The target was a flavin reductase like domain-containing protein from Erwiniaceae.

Target sequence: MTRNAFIHALESGVTGINIIATAGSAGRAGAVVDTLTSVSADRKLLMICLHRDHPLCPIIEENRRFSINVLSEMQKPIAQAFSGPDAQKEGFERGHWTESAAGNLLLHGAIAGFDCQLYHQLALDSHVLLVGEVQTVHRHPGMPLAKQARHYVLIQRDQP

Starting antibody Fv (VH and VL, each numbered sequentially): VH: EVKLVESGGDLVKPGGSLKLSCAASGFDFNDNAMSWVRQTPDKRLEWVATINLGGGSTYYPDSVKGRFTISRDNAKNTLYLQMSSLKSEDTAMYYCARNTEAYYFVMDYWGQGTTVTVSS VL: DIELTQSPSSLTVTAGEKVTMSCKSSQSDDDDDDYDSYATWYQQKPGQPPKLLIYWTDIRASGVPDRFTGSGSGRDFTLTISSVQAEDLAVYYCQNAEEYIITFGAGTKLELK

Predicted starting complex, target first:
């Protein structure tokens, strides 16, 4: 099995697009993530995966907290701002961000917001798994922003 | 400059049908959810329908569900409202509205409206 | 279903006065998964369509003068005009969206004496 065959198989599924954000003594930073998954409903744990060299990793490690902001289909420009070469400068200038009680940054209009404390992190080969313990959740109506095979796609709900 | 121009309002009898159109320009229509909101003669605002960017998801209040259909043609930058089984309570000014980029069910631009009158 | 109650139904004031109007959202019947509650305010001048004034409870839309202030917590929301001007003659509607249902208040009519 080639590396490209593995990547193409992974990309066949639909993924949601999220912004991970942190703020604290190490400053604020954010990034696009598409690796969000549930770990434990009883403990309210979720997980995301970042490349170990991602600049966000040491910032989250010092701040000890982060938010996950699930983007609506109307928030593609925000995802694009955090994906560009000036992400840390221009990313937070797009959209409206409010500080949570825990000190994280939450995006207005995101269809879900997860306000997390850093619970664990685990280095695996080239990547770091970041596990967050969710303190509060926020929900807003809207259809999610999604990708499939590196293309933005529109989600259609199944009809009754 | 955002522009929304409604058309198709008319006098119809109860039980009749009517299709409203809204021509959009001055923004990327494909990147916005769109809504219809009506203002009844007593000046109350009532939400009528919302449609997402691609047209695959539609939302209605119970008062019009099953009778009204919102649709869009993104190639023509046009929003539609198909109304059937019209009642006197449907008499109103019908506005086409653009939903905001960051706040899915908040309308940041409204057209001038088109009048629908349902009476015998 | 969420109801929005606006009060008062009308206000008559002199130019330069401070005005405050209220919008109260009813609680949802019994659901742990309720969406967050926020107020949106629209201004409708005579003969014009509604215009977005305030969203997310307290954020002014582009071009809205800073004499307009939104505030609130929980399900109680307030629109304040710090010094009313002649061009502020309008009906003010609050709006909320929860569970994919959009609800408008009945409006507060602002009149000048």
């Amino acid at each position: 099995m080639t590396r490209n065959a593995f990547i193409h198989a992974l990309e066949s599924g639909v993924t949601g697009i999220n912004i991970i954000a942190t703020a604290g003594s190490a400053g604020r930073a954010g990034a696009v993530v598409d690796t969000l998954t549930s770990v434990s409903a009883d403990r309210k744990l979720l997980m995301i995966c970042l490349h170990r060299d991602h600049p966000l990793c040491p910032i989250i490690e010092e701040n000890r907290r982060f938010s996950i902001n699930v983007l609506s289909e109307m928030q593609k420009p925000i995802a694009q701002a955090f994906s560009g070469p000036d992400a840390q400068k221009e990313g937070f200038e797009r959209g409206h961000w409010t500080e949570s009680a825990a000190g994280n940054l939450l995006l207005h209009g995101a269809i879900a917001g997860f306000d997390c404390q850093l619970y664990h992190q685990l280095a695996l080969d080239s990547h770091v798994l970041l596990v967050g313990e969710v303190q509060t959740v926020h929900r807003h109506p809207g259809m999610p922003l999604a990708k499939q095979a590196r293309h933005y796609v529109l989600i259609q709900r199944d009809q009754p | 400059e955002v522009k929304l121009v409604e058309s198709g309002g008319d006098l119809v009898k109860p039980g009749g049908s009517l299709k409203l159109s809204c021509a959009a320009s001055g923004f990327d229509f494909n990147d916005n959810a769109m809504s219809w909101v009506r203002q009844t003669p007593d000046k109350r605002l009532e939400w009528v329908a919302t449609i997402n960017l691609g047209g695959g998801s539609t939302y209605y209040p119970d008062s019009v569900k099953g009778r009204f259909t919102i649709s869009r043609d993104n190639a023509k930058n046009t929003l539609y409202l198909q109304m059937s089984s019209l009642k006197s309570e449907d008499t109103a000014m019908y506005y086409c509205a653009r939903n905001t980029e960051a706040y899915y069910f908040v309308m940041d631009y409204w057209g001038q409206g088109t009048t629908v009158t349902v009476s015998s | 279903d969420i109801e929005l109650t606006q009060s008062p139904s009308s206000l008559t004031v002199t130019a330069g006065e401070k005005v405050t109007m209220s919008c109260k959202s009813s609680q949802s019947d019994d659901d742990d998964d309720d969406y967050d509650s926020y107020a949106t305010w629209y201004q409708q001048k005579p003969g014009q369509p509604p215009k977005l004034l305030i969203y997310w409870t307290d954020i002014r839309a582009s071009g809205v003068p800073d004499r307009f202030t939104g505030s609130g917590s929980g399900r109680d929301f307030t629109l304040t005009i710090s010094s009313v001007q002649a061009e502020d003659l309008a009906v003010y509607y609050c709006q909320n969206a929860e569970e994919y249902i959009i609800t408008f208040g009945a409006g507060t009519k602002l009149e000048l004496k």

Every structure and binding effect described here was computed, not measured in an experiment.

## Mutant 1: VH N99F

Between the parent sequence and the VH N99F mutant, the better predicted binder was the parent. The asparagine in CDR-H3 had packed against target M74. Phenylalanine can suit a methionine neighbour, but this mutant could not be placed reliably on the target, so the ring may have been too bulky.

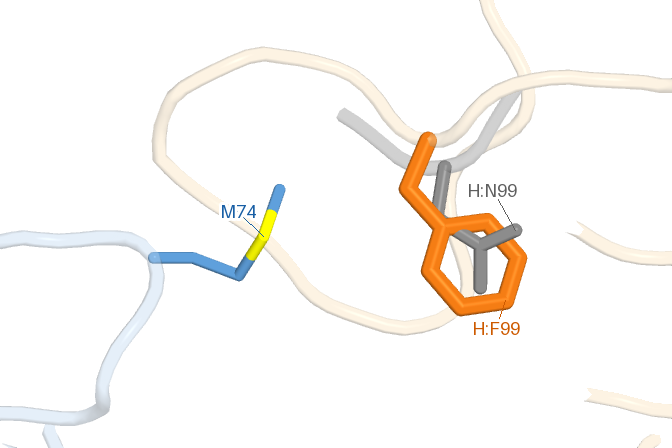
VH N99F near target M74, with the old side chain in gray, the new one in orange and the target in blue. The close-ups each come from a single predicted structure, whose polar contacts are dashed; only those that persist from model to model count as bonds in the text.

## Mutant 2: VL D36Y

With VL D36Y, the antibody was predicted to hold the target far less firmly. The CDR-L1 aspartate had hydrogen bonded to target H138, rested against H138 and H140, and paired its backbone with that of R139. The mutant's binding position was uncertain, but a large ring seemed a poor substitute for that short, polar anchor.

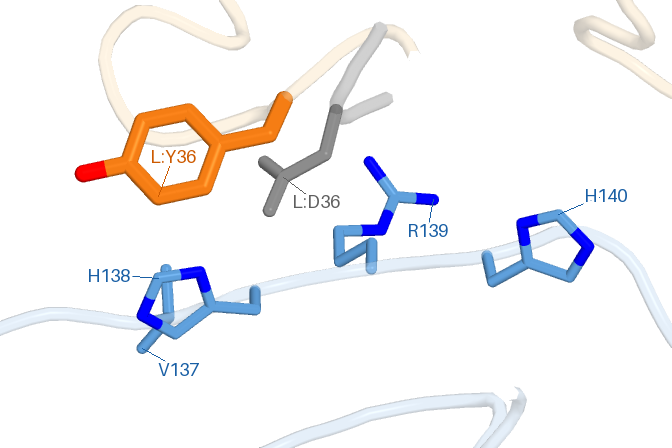
VL D36Y beside target V137, H138, R139 and H140.

## Mutant 3: VH G56R and T100S

Put simply, VH G56R plus T100S made the modelled binding much weaker. VH G56 in CDR-H2 had only grazed target Q156, R157 and Q159, while VH T100 in CDR-H3 had brushed target M74. No dependable complex emerged. An arginine near target R157 might have caused repulsion, but neither mutation was tested alone.

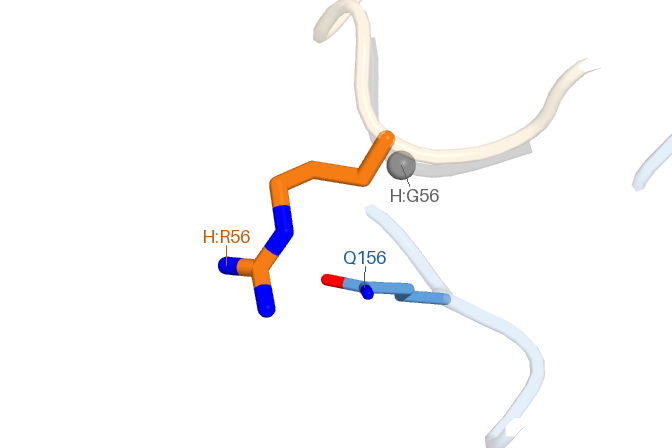
VH G56R near target Q156.

## Mutant 4: VL D36G

Set against the VL D36G mutant, the parent sequence was by far the better predicted binder. Glycine removed the side chain that had hydrogen bonded to target H138, and again the docking was uncertain. Since both enlarging and removing it hurt, the aspartate's own chemistry probably mattered.

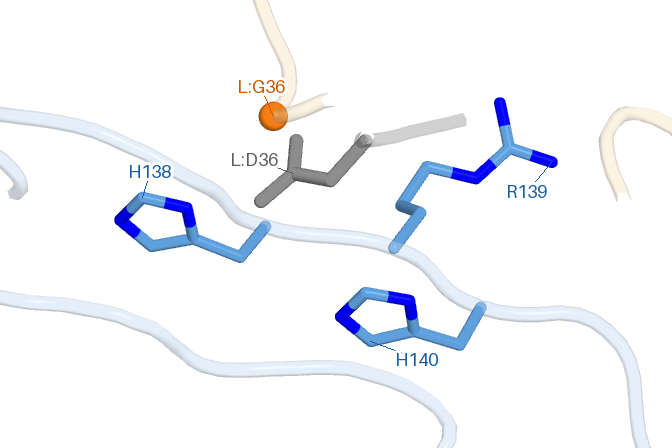
VL D36G beside target H138, R139 and H140.

## Mutant 5: VL W56F and Y100W

With VL W56F and Y100W, the antibody held the target more firmly in the model. In CDR-L2, phenylalanine lost the tryptophan's hydrogen bond to target H108 but still lay against H108, G109 and H140. In CDR-L3, tryptophan gave up the tyrosine's bond to the target G142 backbone, kept the packing on P141 and G142, and reached M143 and R157. VH A33 also gained contact with target M74.

Broader packing may have outweighed the lost bonds, though the credit could not be divided between the mutations. Both entered the parent sequence.

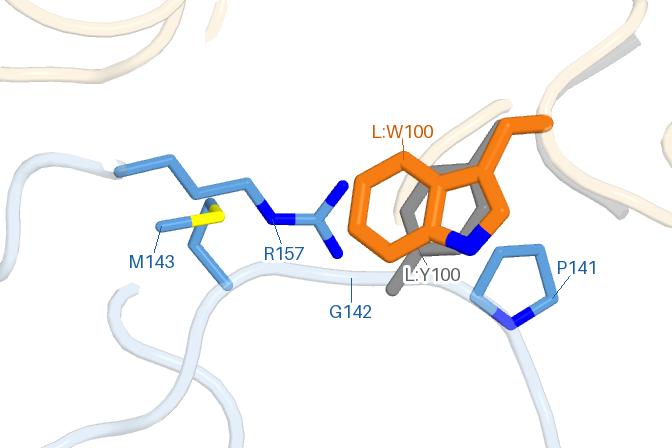
VL Y100W with target P141, G142, M143 and R157.

## Mutant 6: VL I59L

In short, VL I59L left the antibody predicted to stick about as tightly as before. Isoleucine in CDR-L2 had touched target H96 and H108, whereas leucine touched only H96, and VH Y104 lost contact with target M143. The position seemed tolerant of either branched shape, and the parent sequence kept isoleucine.

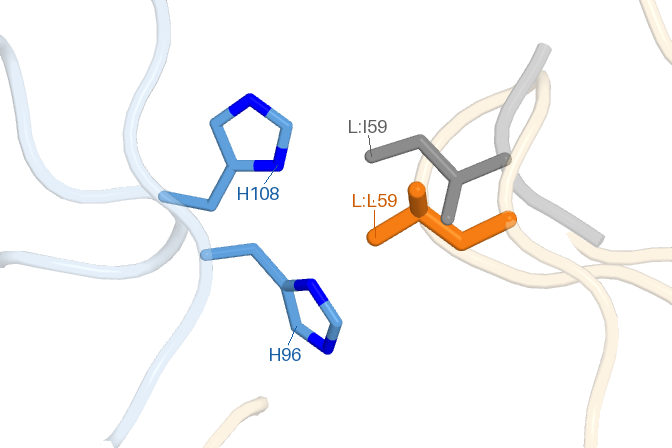
VL I59L beside target H96 and H108.

## Mutant 7: VH A102Y

Of the parent sequence and the VH A102Y mutant, the better predicted binder was the mutant. The CDR-H3 alanine had scarcely reached target H108 and G109. Tyrosine instead covered target Q75, P77, I78, R94 and G95, where proline, isoleucine and the arginine's aliphatic stem offered a plausible seat for a ring.

The surroundings shifted too. VH Y103 gained a hydrogen bond to target H96, and VH Y104 one to the target M143 backbone. VH Y103 and VL Y38 left target H140, and VL Y38 replaced VL I59 against target H108. The mutation was carried forward.

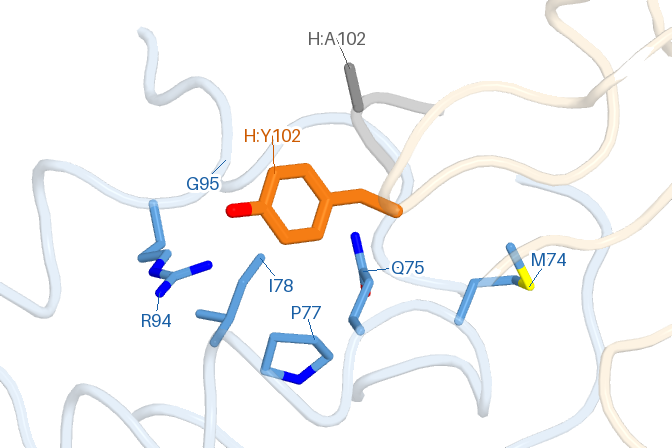
VH A102Y with target M74, Q75, P77, I78, R94 and G95, the old binder overlaid on the new pose.

## Mutant 8: VH Y104L

With VH Y104L, the predicted grip on the target was firmer. This CDR-H3 tyrosine had hydrogen bonded to target E73 and the M143 backbone, and packed against E73, M74 and G142. Leucine kept only M74, while VH Y103 gained packing on target H96. Leucine is a natural nonpolar partner for methionine, but the contacts alone did not explain the gain. This became the parent sequence.

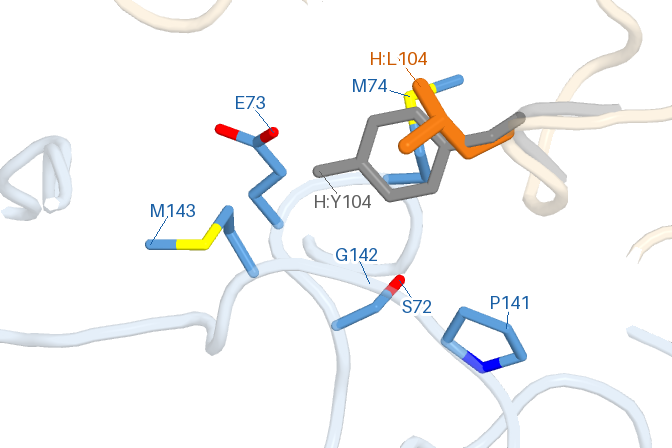
VH Y104L among target S72, E73, M74, P141, G142 and M143.

## Mutant 9: VH S57Y, VL D34S and VL E99D

Taken together, VH S57Y, VL D34S and VL E99D made the antibody stick more tightly in the prediction. The CDR-H2 serine had only skimmed target M143 and I155, whereas tyrosine packed against E73, M143 and L154 and hydrogen bonded to the I155 backbone. VL position 34 stayed in marginal contact with target R139, and VL position 99 lost its faint touch on target P141.

The tyrosine, offering both a ring and a hydroxyl, was the likeliest contributor, but it was not tested separately. All three mutations were kept.

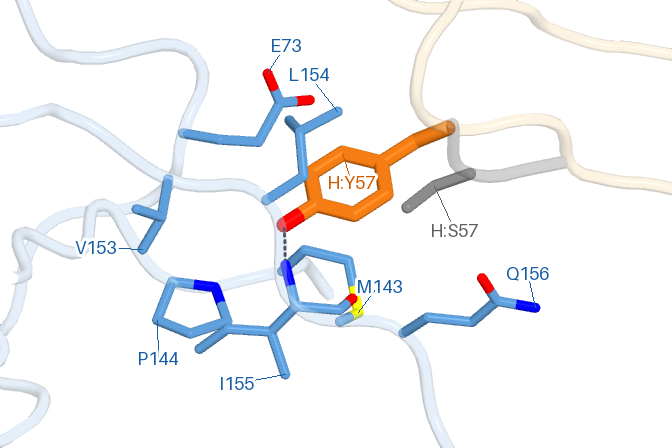
VH S57Y with target E73, M143, L154, I155 and their neighbours.

## Mutant 10: VL E98D

Between the parent sequence and the VL E98D mutant, the model preferred the parent as a binder. Neither acid made consistent target contact from this CDR-L3 position, so the effect was probably indirect. VL Y35 lost its hydrogen bond to target R139 and VH Y103 its packing on target H96, although VL D33 gained a backbone hydrogen bond to target R139.

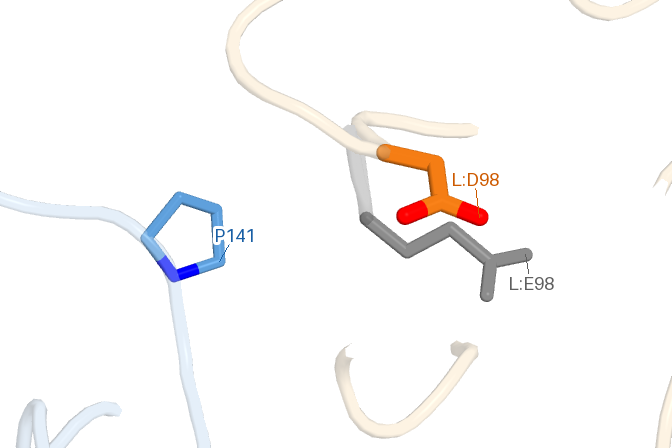
VL E98D with target P141.

## Mutant 11: VH Y102W

With VH Y102W, the computed hold on the target was far weaker. Tryptophan lay against the same target residues as tyrosine had: P77, I78, R94 and G95. Next door, however, VH Y103 lost its hydrogen bonds to target H96, backbone included. The larger ring may have fitted awkwardly without reaching anything new.

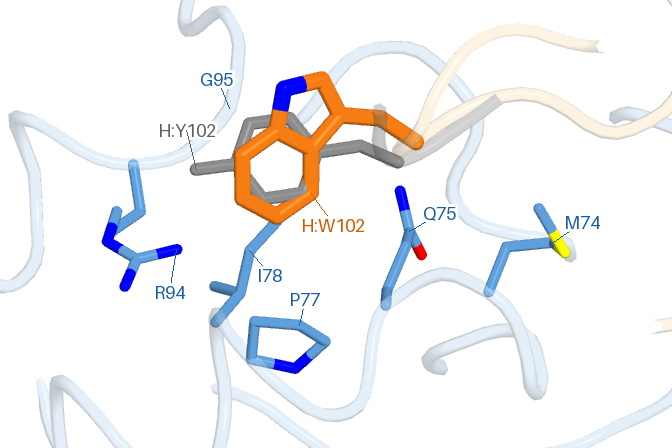
VH Y102W beside target P77, I78, R94 and G95.

## Mutant 12: VH Y102W and VL W100F

Put simply, VH Y102W with VL W100F was predicted to bind much less tightly. VH W102 again matched the tyrosine's contacts. VL F100 kept target P141, G142 and R157 but lost M143, and VL Y38 moved from target H108 to H140.

The VH Y103 bonds survived this time, so their loss could not be the whole explanation for mutant 11. Poor fit of VH W102 could account for both results, leaving the separate effect of VL W100F unknown.

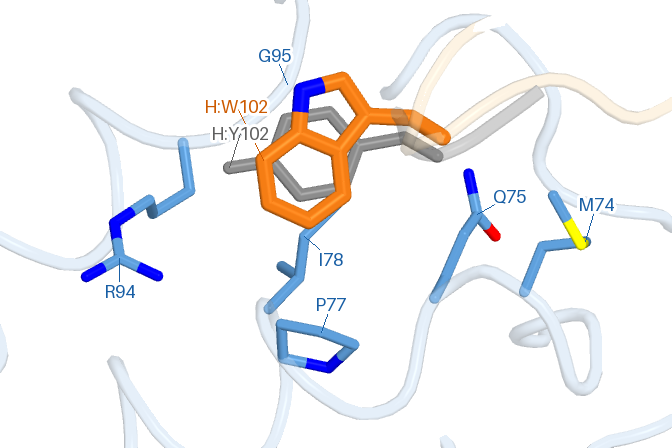
VH Y102W in the double mutant, beside target P77, I78, R94 and G95.

## Mutant 13: VH A33L

Of the parent sequence and the VH A33L mutant, the parent was the much stronger predicted binder. Both alanine and leucine touched target M74 from CDR-H1, but leucine cost packing across CDR-H2: VH N52 on target E73, VH L53 on target M74, and VH Y57 on target L154. The extra bulk probably propped that loop away from the surface.

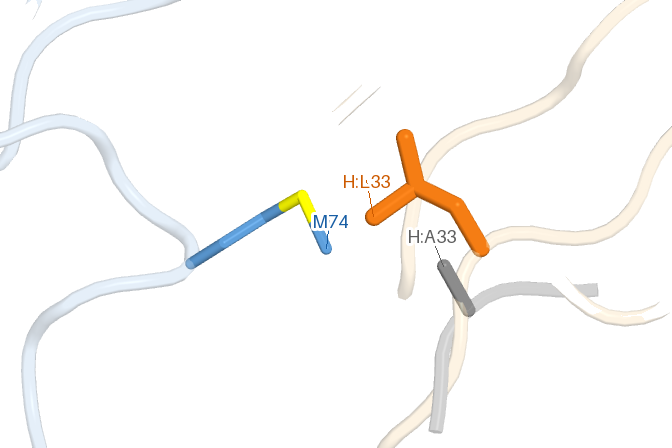
VH A33L against target M74.

## Mutant 14: VH Y57W

With VH Y57W, the antibody was expected to hold the target less firmly. Tryptophan retained the contact with target M143 and the hydrogen bond to the I155 backbone, but traded packing on E73 and L154 for I155, Q156 and R157. The patch that tyrosine covered was apparently the better match.

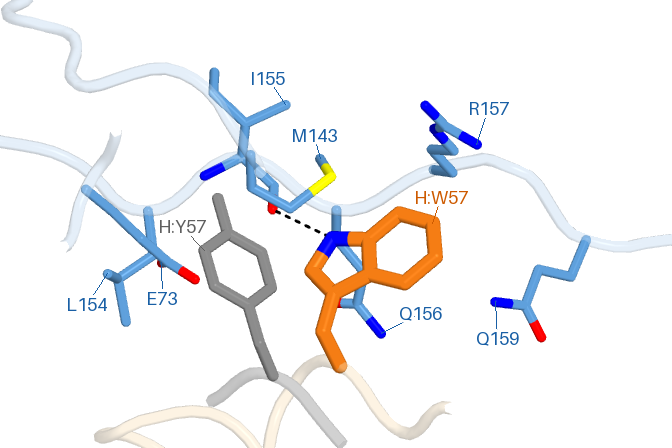
VH Y57W with target E73, M143, L154, I155, Q156 and R157.

## Mutant 15: VL Y35K

In short, VL Y35K greatly loosened the predicted binding. The CDR-L1 tyrosine had hydrogen bonded to target R139 and lain along R139, H140 and P141. Lysine touched only R139, bringing two positive charges together. The salt bridge from VL D33 to target R139 disappeared, as did VH Y103's packing on target H96. VL S34 gained hydrogen bonds and packing with target R139, but repulsion and the missing ring probably outweighed them.

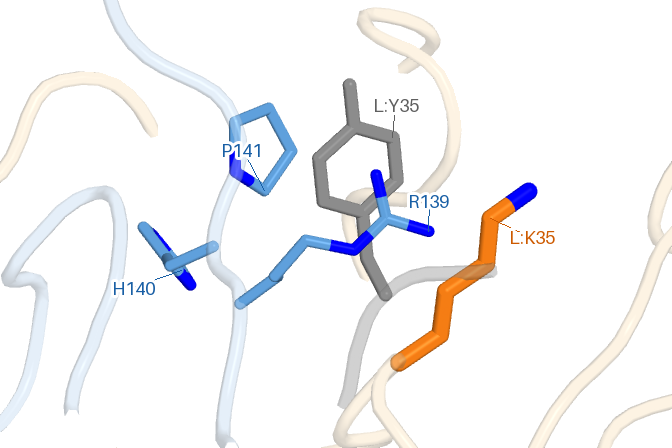
VL Y35K beside target R139, H140 and P141.

## The final design

The best design was mutant 9, predicted to bind far better than the start, with a confidently modelled interface. It carried VH S57Y, A102Y and Y104L, plus VL D34S, W56F, E99D and Y100W.

Final sequence: VH: EVKLVESGGDLVKPGGSLKLSCAASGFDFNDNAMSWVRQTPDKRLEWVATINLGGGYTYYPDSVKGRFTISRDNAKNTLYLQMSSLKSEDTAMYYCARNTEYYLFVMDYWGQGTTVTVSS VL: DIELTQSPSSLTVTAGEKVTMSCKSSQSDDDDDSYDSYATWYQQKPGQPPKLLIYFTDIRASGVPDRFTGSGSGRDFTLTISSVQAEDLAVYYCQNAEDWIITFGAGTKLELK

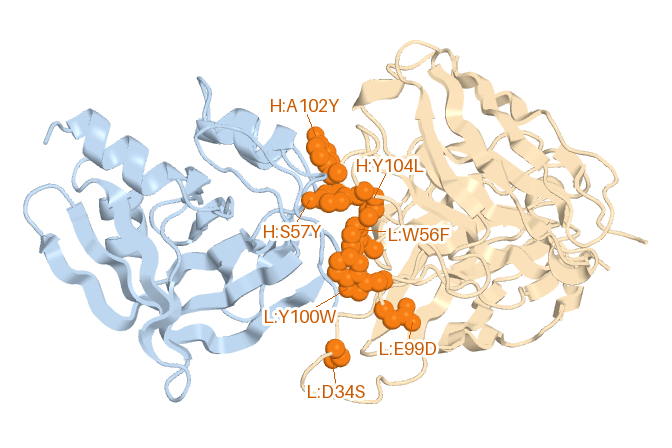
The final complex, with the target in pale blue, the binder in pale orange and the mutated side chains as orange spheres.

## What this target wanted

Along target H138 to P141, the predictions favored acidic and aromatic partners: VL D36 for H138, and VL D33 and Y35 for R139, with VH F105 also resting on P141. Around target M74, they favored compact side chains, with VH A33 and L104 alongside VH L53, while VH N52 hydrogen bonded to target E73.

The flanking patches suited rings of the right size. The models preferred tyrosine to tryptophan at VH 102, on target P77, I78, R94 and G95, and at VH 57, on target E73, M143 and L154. The best design also had VL W100 spanning target P141 to M143 and R157, VH Y103 and VL Y55 hydrogen bonding to target H96, and VL Y38 and F56 against target H108.

The predictions argued against added bulk at VH 33 or 99, a positive charge facing target R139, replacing VL D36, and shortening VL E98. They did not favor preserving every hydrogen bond, since VH Y104L gave some up and still improved the modelled binding.